# Design review: a minibinder for a phosphoribulokinase/uridine kinase domain-containing protein

The target is a phosphoribulokinase/uridine kinase domain-containing protein from Actinomycetes, possibly a single domain of it, and the binder has 65 residues. All structures here are modeled, so every binding effect is a prediction rather than a measurement.

Target sequence: MTQRVQTVEDLAQLVEAQRSKRPFVVAIAGRGGAGKSTVAHQLAMRLIDSAVVPLDDFLVKASMLAPRVEDHFDLLRVEREVLISFTQGLPFNYRRLDWDTGLLVPIDGVIDSTLIVLEGICAFEPPLEAYVDLSVWVDTPANVATERGRERDEGTENVHHWDVWERQDTDFLARRQPERRASVVISGS

Starting design: MDYASLEALFAEHGLDLARARFQSRRYPFRAADGRDYALVVSTFRLRDPDGREWVVVLPEVLPED

Backbone model:
Amino acid sequence: MTQRVQTVEDLAQLVEAQRSKRPFVVAIAGRGGAGKSTVAHQLAMRLIDSAVVPLDDFLVKASMLAPRVEDHFDLLRVEREVLISFTQGLPFNYRRLDWDTGLLVPIDGVIDSTLIVLEGICAFEPPLEAYVDLSVWVDTPANVATERGRERDEGTENVHHWDVWERQDTDFLARRQPERRASVVISGS
Amino acid sequence: MDYASLEALFAEHGLDLARARFQSRRYPFRAADGRDYALVVSTFRLRDPDGREWVVVLPEVLPED
Repeated sequence: MTQRVQTVEDLAQLVEAQRSKRPFVVAIAGRGGAGKSTVAHQLAMRLIDSAVVPLDDFLVKASMLAPRVEDHFDLLRVEREVLISFTQGLPFNYRRLDWDTGLLVPIDGVIDSTLIVLEGICAFEPPLEAYVDLSVWVDTPANVATERGRERDEGTENVHHWDVWERQDTDFLARRQPERRASVVISGS
Repeated sequence: MDYASLEALFAEHGLDLARARFQSRRYPFRAADGRDYALVVSTFRLRDPDGREWVVVLPEVLPED
């Protein structure tokens, strides 16, 4: 049953009400430019003993030409390098894409939190969905999200990609309906 | 300190806080008054445009209930 919350404060209260001392996974998804990173950080800052794991660290450079947005991410590596260890209560250190070299490099430090926030449009897609205790959709209209992304990328080569990225996100929403599958919806506006 | 203020401060230096990796860690302790507290350390890890890694650390002492 999907419920709507109005603020990150309300979302944090909902998480704390469901949270135990065992490892807990919150997944926050939304369109590119929707504000999901901001929601994730604001949520994590209100929660003690938490970490944010952005799915952008798992982008696959060779697959960035793929037409489906979910194929842009190495979701199996998220499972192998984050979720298996985390759900066993173990510290983890995953590898991220270094955009300059195209190589995977370890993140600095070790994540040893009892709660993680997975953040990305595919954050509760298979195989990740099986590990998620609470799924959150950041609800921002496509035009608002795209304009935010375009403004952020002003003066860079990425500004030219936002029409394609908006269409890929729209296709994903039509096929997977994440906003209806999420446990919680919050406005990104 | 709120997230928006932190985000604005880092934007002045070319740092995008939305791309930060975030972790908080909790260190429980008992003070001399016999009460329980936690030191909560929040860490943002950022990469600047020059490729340098930045670590921003925000410590806080909270009572434990």

The binder's first strand pairs with a target strand, with backbone hydrogen bonds from Phe22 to target Val52 and from Ser24 to target Ser50. Binder Tyr3, Phe22 and Phe44 gather around Met45 on a target helix, while Arg26 and Val40 cover target Ile48. Binder Arg21 and Arg47 lie near target Arg96, Arg19 near target Arg152, and Glu53 near target Asp108, all pairings of like charges.

Each variant is made from, and compared with, the working design, meaning the best so far. Residues belong to the binder unless marked as the target's.

## The paired strand and the loop before it

The sequence containing Gln23 to Gly is predicted to bind far more loosely, and no reliable binding mode emerges. Glutamine rests against target Ala51 and Ile111 and hydrogen-bonds to the backbone of target Asp112. Glycine has no side chain for this and may also loosen the strand.

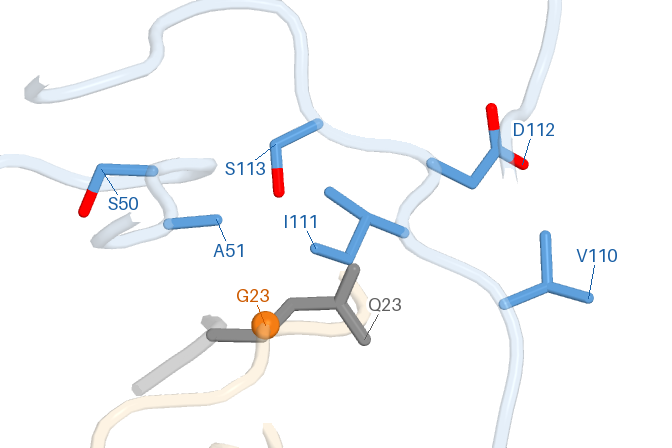
Gln23 to Gly, overlaid on the earlier pose near target Ala51, Ile111 and Asp112, with the old side chain gray, the new residue orange and the target's residues blue. Throughout, dashed lines are the polar contacts of just the one model drawn; the description keeps to bonds found in a majority of the models.

Arg21 to His makes a stronger predicted binder and is carried forward. Arginine touches target Ile107 but sits near the positive target Arg96. Histidine instead lies against target Pro54 and Asp57 and hydrogen-bonds to the aspartate, while Gln23 gains a bond to target Ser113. The new bonds and reduced repulsion may both help.

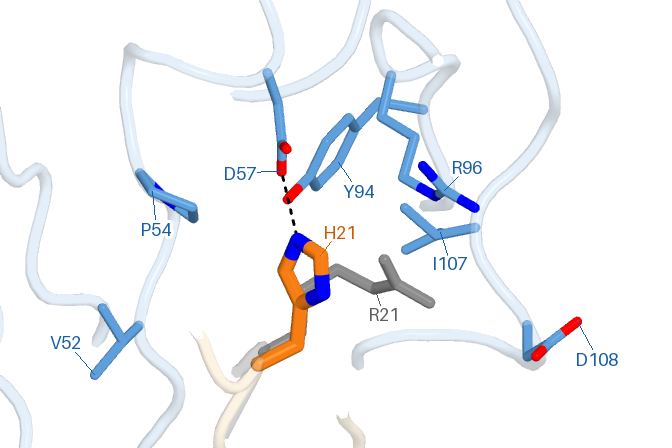
Arg21 to His, with target Pro54, Asp57, Arg96 and Ile107.

Next come Ala18 to Glu and Phe22 to Tyr. The predicted call is greatly enhanced binding, and both join the working design. Where alanine only grazes the target, Glu18 forms a salt bridge with target Arg152 and hydrogen bonds with target Ser37 and Thr38. Tyr22 keeps the phenylalanine's contacts and adds target His41, though Tyr3 loses its hydrogen bond there. The anchored loop is a plausible cause, but neither substitution is tested alone.

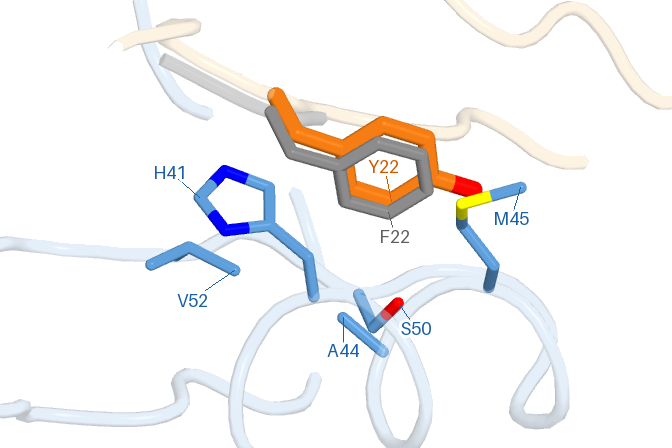
Phe22 to Tyr, with target His41, Ala44, Met45 and Val52.

When Ser24 to Trp and Arg47 to Gln are introduced, predicted binding is greatly weakened and the binder's placement becomes uncertain. Serine hydrogen-bonds to the backbone of target Asp49 and Ser50, where an indole may not fit. That could outweigh any relief from removing a positive charge near target Arg96, although the effects cannot be separated.

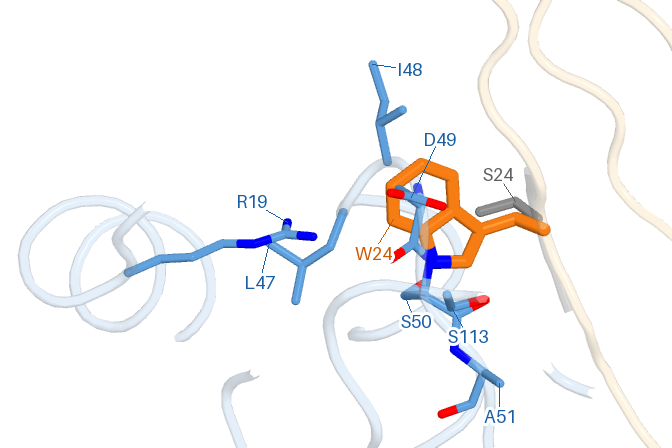
Ser24 to Trp, overlaid on the earlier pose near target Ile48, Asp49 and Ser50.

The sequence containing Tyr22 to Asp and Glu53 to Val is expected to bind far more loosely, with no dependable model of the complex. Aspartate would put a charge where the ring covers target Ala44, Met45 and Val52, probably a costly exchange. Valine removes a like charge near target Asp108 but may carry its own penalty.

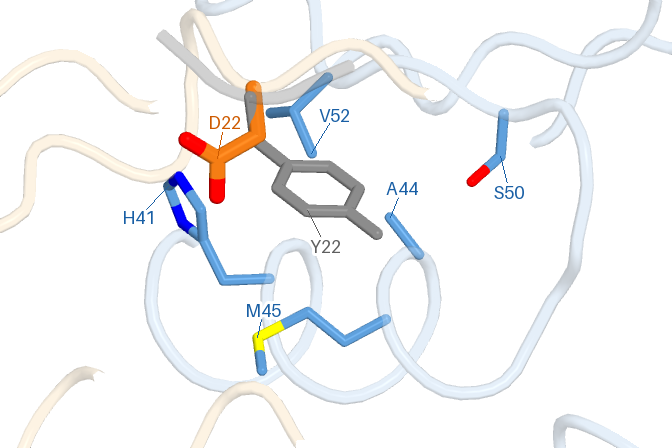
Tyr22 to Asp, overlaid on the earlier pose near target Ala44, Met45 and Val52.

Gln23 to Trp leaves a weaker predicted binder. The ring still meets target Ala51 but gives up target Ile111 and the hydrogen bonds to target Val110, Asp112 and Ser113. A new backbone bond from Arg26 to target Asp49 apparently does not compensate.

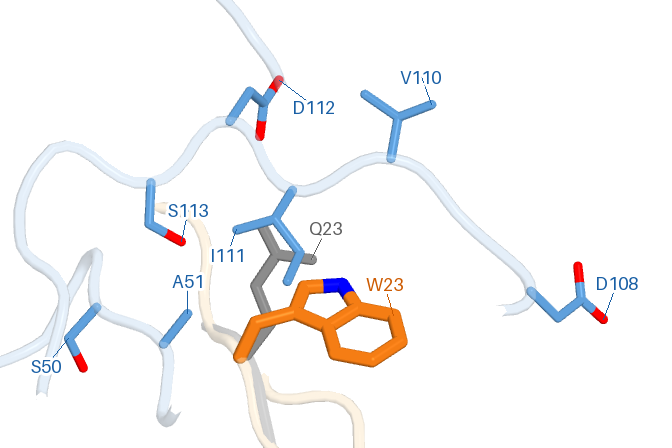
Gln23 to Trp, with target Ala51 and Val110 through Ser113.

For Ser24 to Glu, the prediction is sharply reduced binding, without a trustworthy docking arrangement. A longer, negative side chain probably suits neither the backbone oxygens near the serine nor the acidic target Asp49.

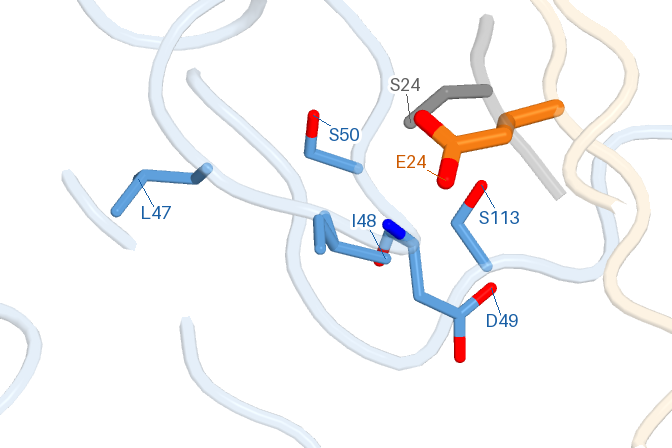
Ser24 to Glu, overlaid on the earlier pose near target Asp49, Ser50 and Ser113.

When Gln23 to Glu is introduced, computed binding is greatly weakened and the bound arrangement is unclear. Glutamate has nearly the same shape as glutamine but cannot donate hydrogen bonds to the backbone of target Val110 and Asp112. That loss, and a negative charge beside an acidic loop, likely explain the result.

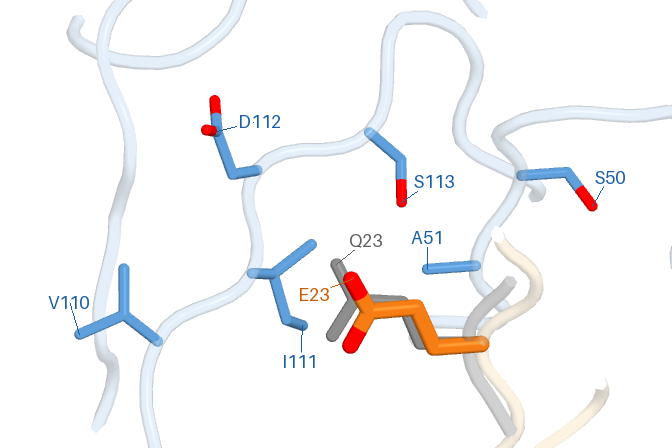
Gln23 to Glu, with target Ala51, Val110, Ile111 and Asp112.

The sequence containing Ala20 to Val and Arg25 to Ile is predicted to bind far more loosely and cannot be placed with confidence. Isoleucine cannot keep the salt bridge to target Asp112, and a branched valine might disturb the backbone bond from Ala20 to target His41. Either could be responsible.

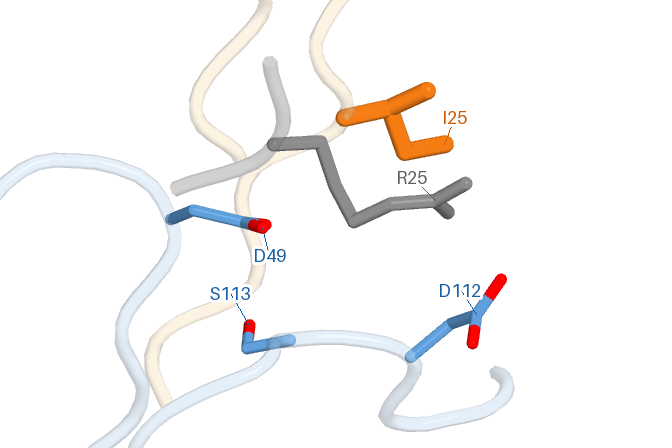
Arg25 to Ile, overlaid on the earlier pose near target Asp49, Asp112 and Ser113.

## Around target Asp108 and Ile48

Arg45 to Asn leaves an about equally good predicted binder and is not adopted. Arginine lies against target Asp108, which asparagine hardly reaches, so this contact seems to contribute little.

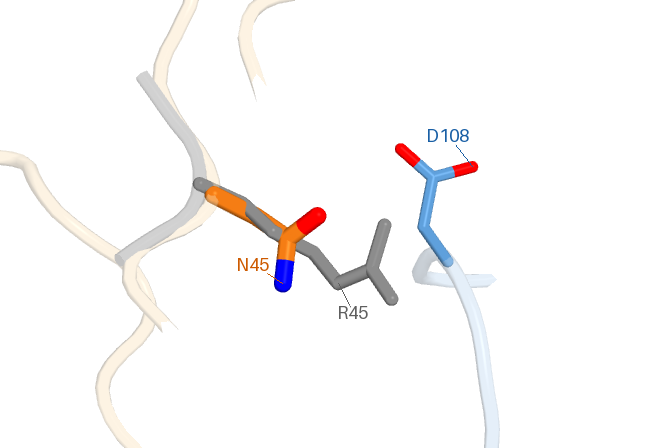
Arg45 to Asn, with target Asp108.

The next variant combines Leu17 to Gln and Glu53 to Val. The predicted call is much reduced binding. Leucine only brushes target His41, whereas Gln17 makes a backbone bond to target Ser37. Meanwhile Glu18 loses its bonds to target Ser37 and Thr38, and Asp16 loses a salt bridge to target Arg152. This loop disruption may outweigh both the removal of a like charge near target Asp108 and the new contacts of His21 with target Tyr94 and Ile107. Valine itself could also contribute.

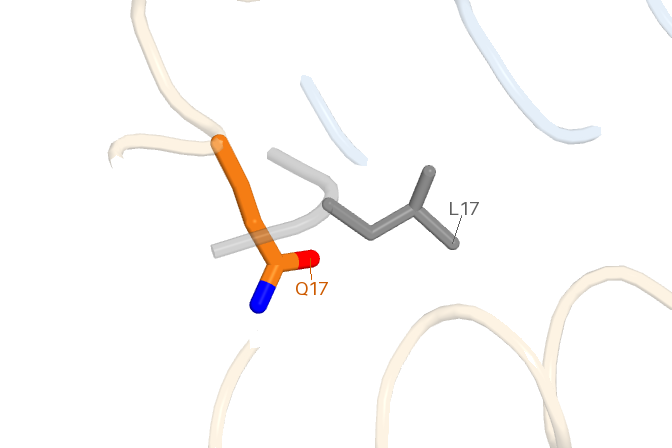
Leu17 to Gln, with no target residue close enough to draw.

When Ser24 to Asn and Glu53 to Arg are introduced, predicted binding is improved, and both are carried forward. Asn24 preserves the strand pairing, hydrogen-bonds to the backbone of target Ala44, Leu47 and Asp49, and rests on target Ile48. Arg53 turns repulsion from target Asp108 into a salt bridge. Either gain could account for the result, despite lost bonds to target Ser113 and the loss of Arg26's contact with target Asp49.

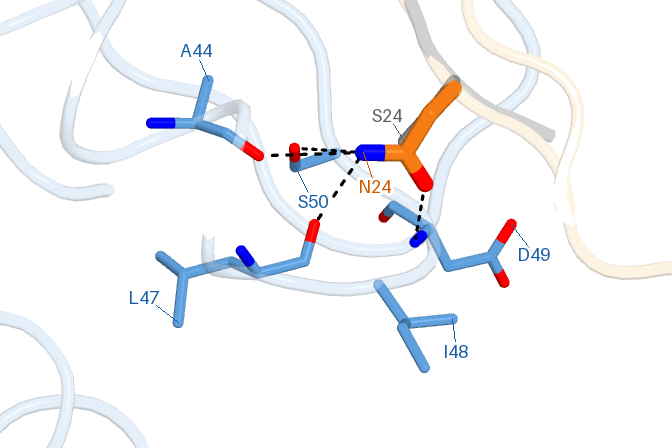
Ser24 to Asn, with target Ala44 and Leu47 through Ser50.

## The target helix and the flanking loops

The sequence containing Leu6 to Tyr and Arg26 to Lys is expected to bind far more loosely. Tyr6 makes fuller contact with target Met45 than leucine does, and Lys26 still covers target Ile48. At target Asp108, Arg53 loses its packing while Arg45 gains a hydrogen bond. These modest shifts do not explain so large a drop.

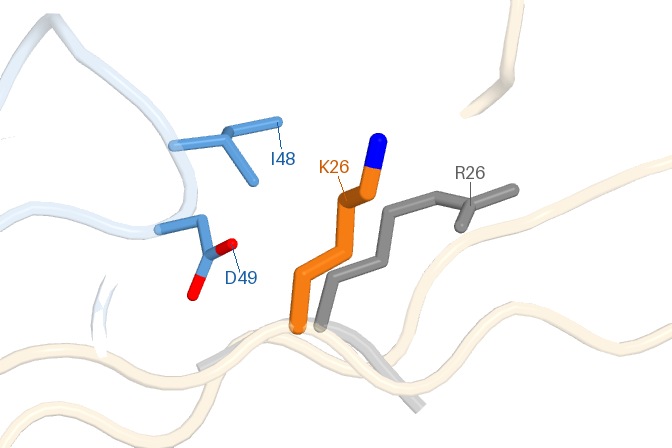
Arg26 to Lys, with target Ile48 and Asp49.

Tyr22 to Phe with Arg25 to Lys leaves a weaker predicted binder. Phenylalanine retains the tyrosine's contacts. Lysine keeps a bond to the backbone of target Asp112 but loses the salt bridge and packing there, and Asn24 slips off target Ile48. The contacts point toward position 25, though a role for the tyrosine hydroxyl remains possible.

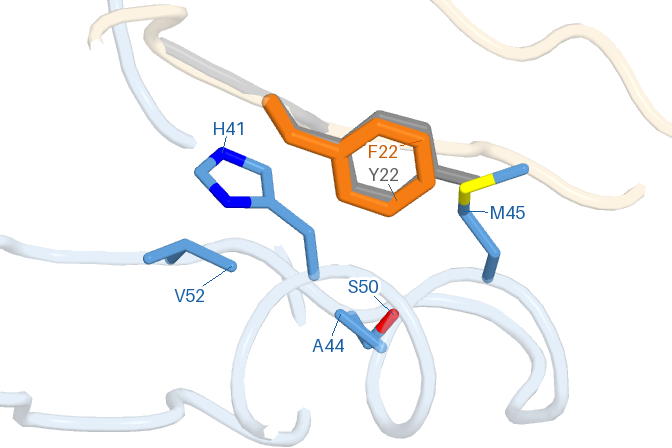
Tyr22 to Phe, with target His41, Ala44, Met45 and Val52.

For Leu6 to Phe with Gln23 to Trp, the prediction is much reduced binding and an unreliable complex. Tryptophan probably again forfeits the glutamine's bonds to target Val110 and Asp112. The drop is larger than with tryptophan alone, so extra bulk near target Met45 may add a cost, although the working design has changed since then.

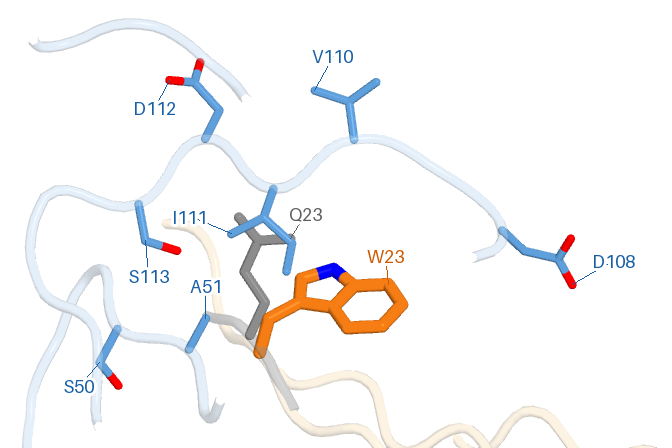
Gln23 to Trp, with target Ala51, Val110, Ile111 and Asp112.

When His21 to Arg and Gln23 to Lys are introduced, modeled binding is greatly weakened. Arg21 forms a salt bridge with target Asp57 but returns a positive charge to the vicinity of target Arg96. Lys23 loses target Ile111 and the bond to target Asp112, and Tyr22, Arg25 and Arg53 each lose some packing. Even with another salt bridge, from Arg47 to target Asp100, charge pairing appears not to make up for the poorer fit.

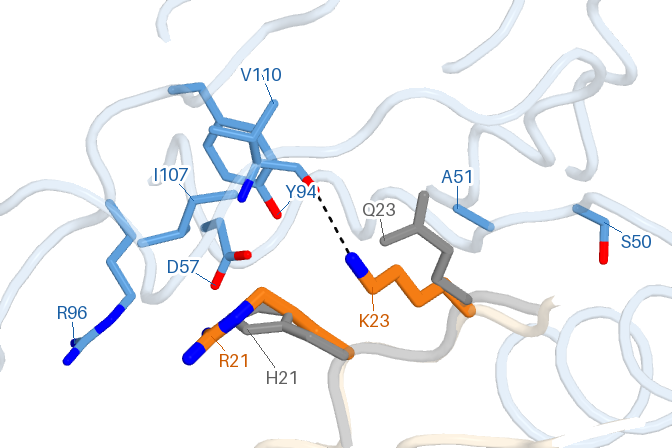
His21 to Arg and Gln23 to Lys, with target Ala51, Asp57, Arg96 and Val110.

The sequence containing Leu62 to Val binds with about the same predicted tightness and is not adopted. Both side chains only skim target Ile48, consistent with a peripheral position.

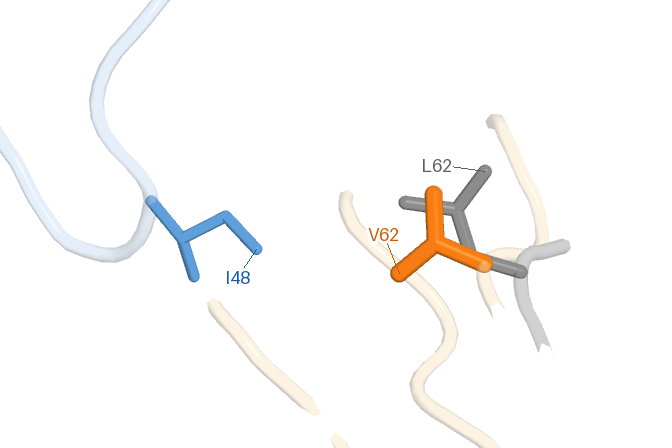
Leu62 to Val, with target Ile48.

## The whole interface

The best design carries Ala18 to Glu, Arg21 to His, Phe22 to Tyr, Ser24 to Asn and Glu53 to Arg. It is predicted to bind far better than the starting design, with a confidently modeled interface.

Final design: MDYASLEALFAEHGLDLERAHYQNRRYPFRAADGRDYALVVSTFRLRDPDGRRWVVVLPEVLPED

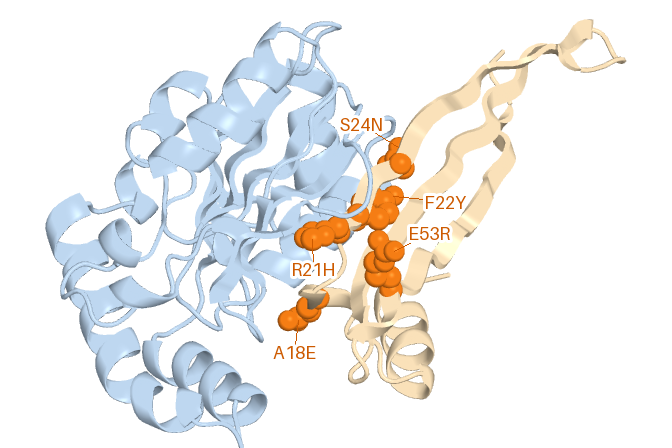
The final complex, with the target pale blue, the binder pale orange and the side chains that differ from the start as orange spheres.

The predictions favor a binder strand paired with target Ser50 and Val52, with positions 21 to 25 carrying the interface. Single substitutions support histidine over arginine at 21, beside target Asp57 and Arg96, and glutamine at 23, where a neutral amide can donate hydrogen bonds to the target backbone.

Paired substitutions suggest, less firmly, an aromatic ring at 22 against the target helix and a small neutral hydrogen-bonding residue such as asparagine at 24. They also favor complementary charges around the strand: glutamate at 18 for target Arg152, arginine at 25 for target Asp112 and arginine at 53 for target Asp108. Tyr3, Val40 and Phe44 supply packing but are never varied, while positions 45 and 62 tolerate the smaller residues tried.

The predictions disfavor glycine, tryptophan or glutamate at 23 and glutamate at 24. With less certainty, they also argue against lysine at 23, aspartate at 22, large rings at 6 or 24, and changes that disturb the loop at 16 to 18.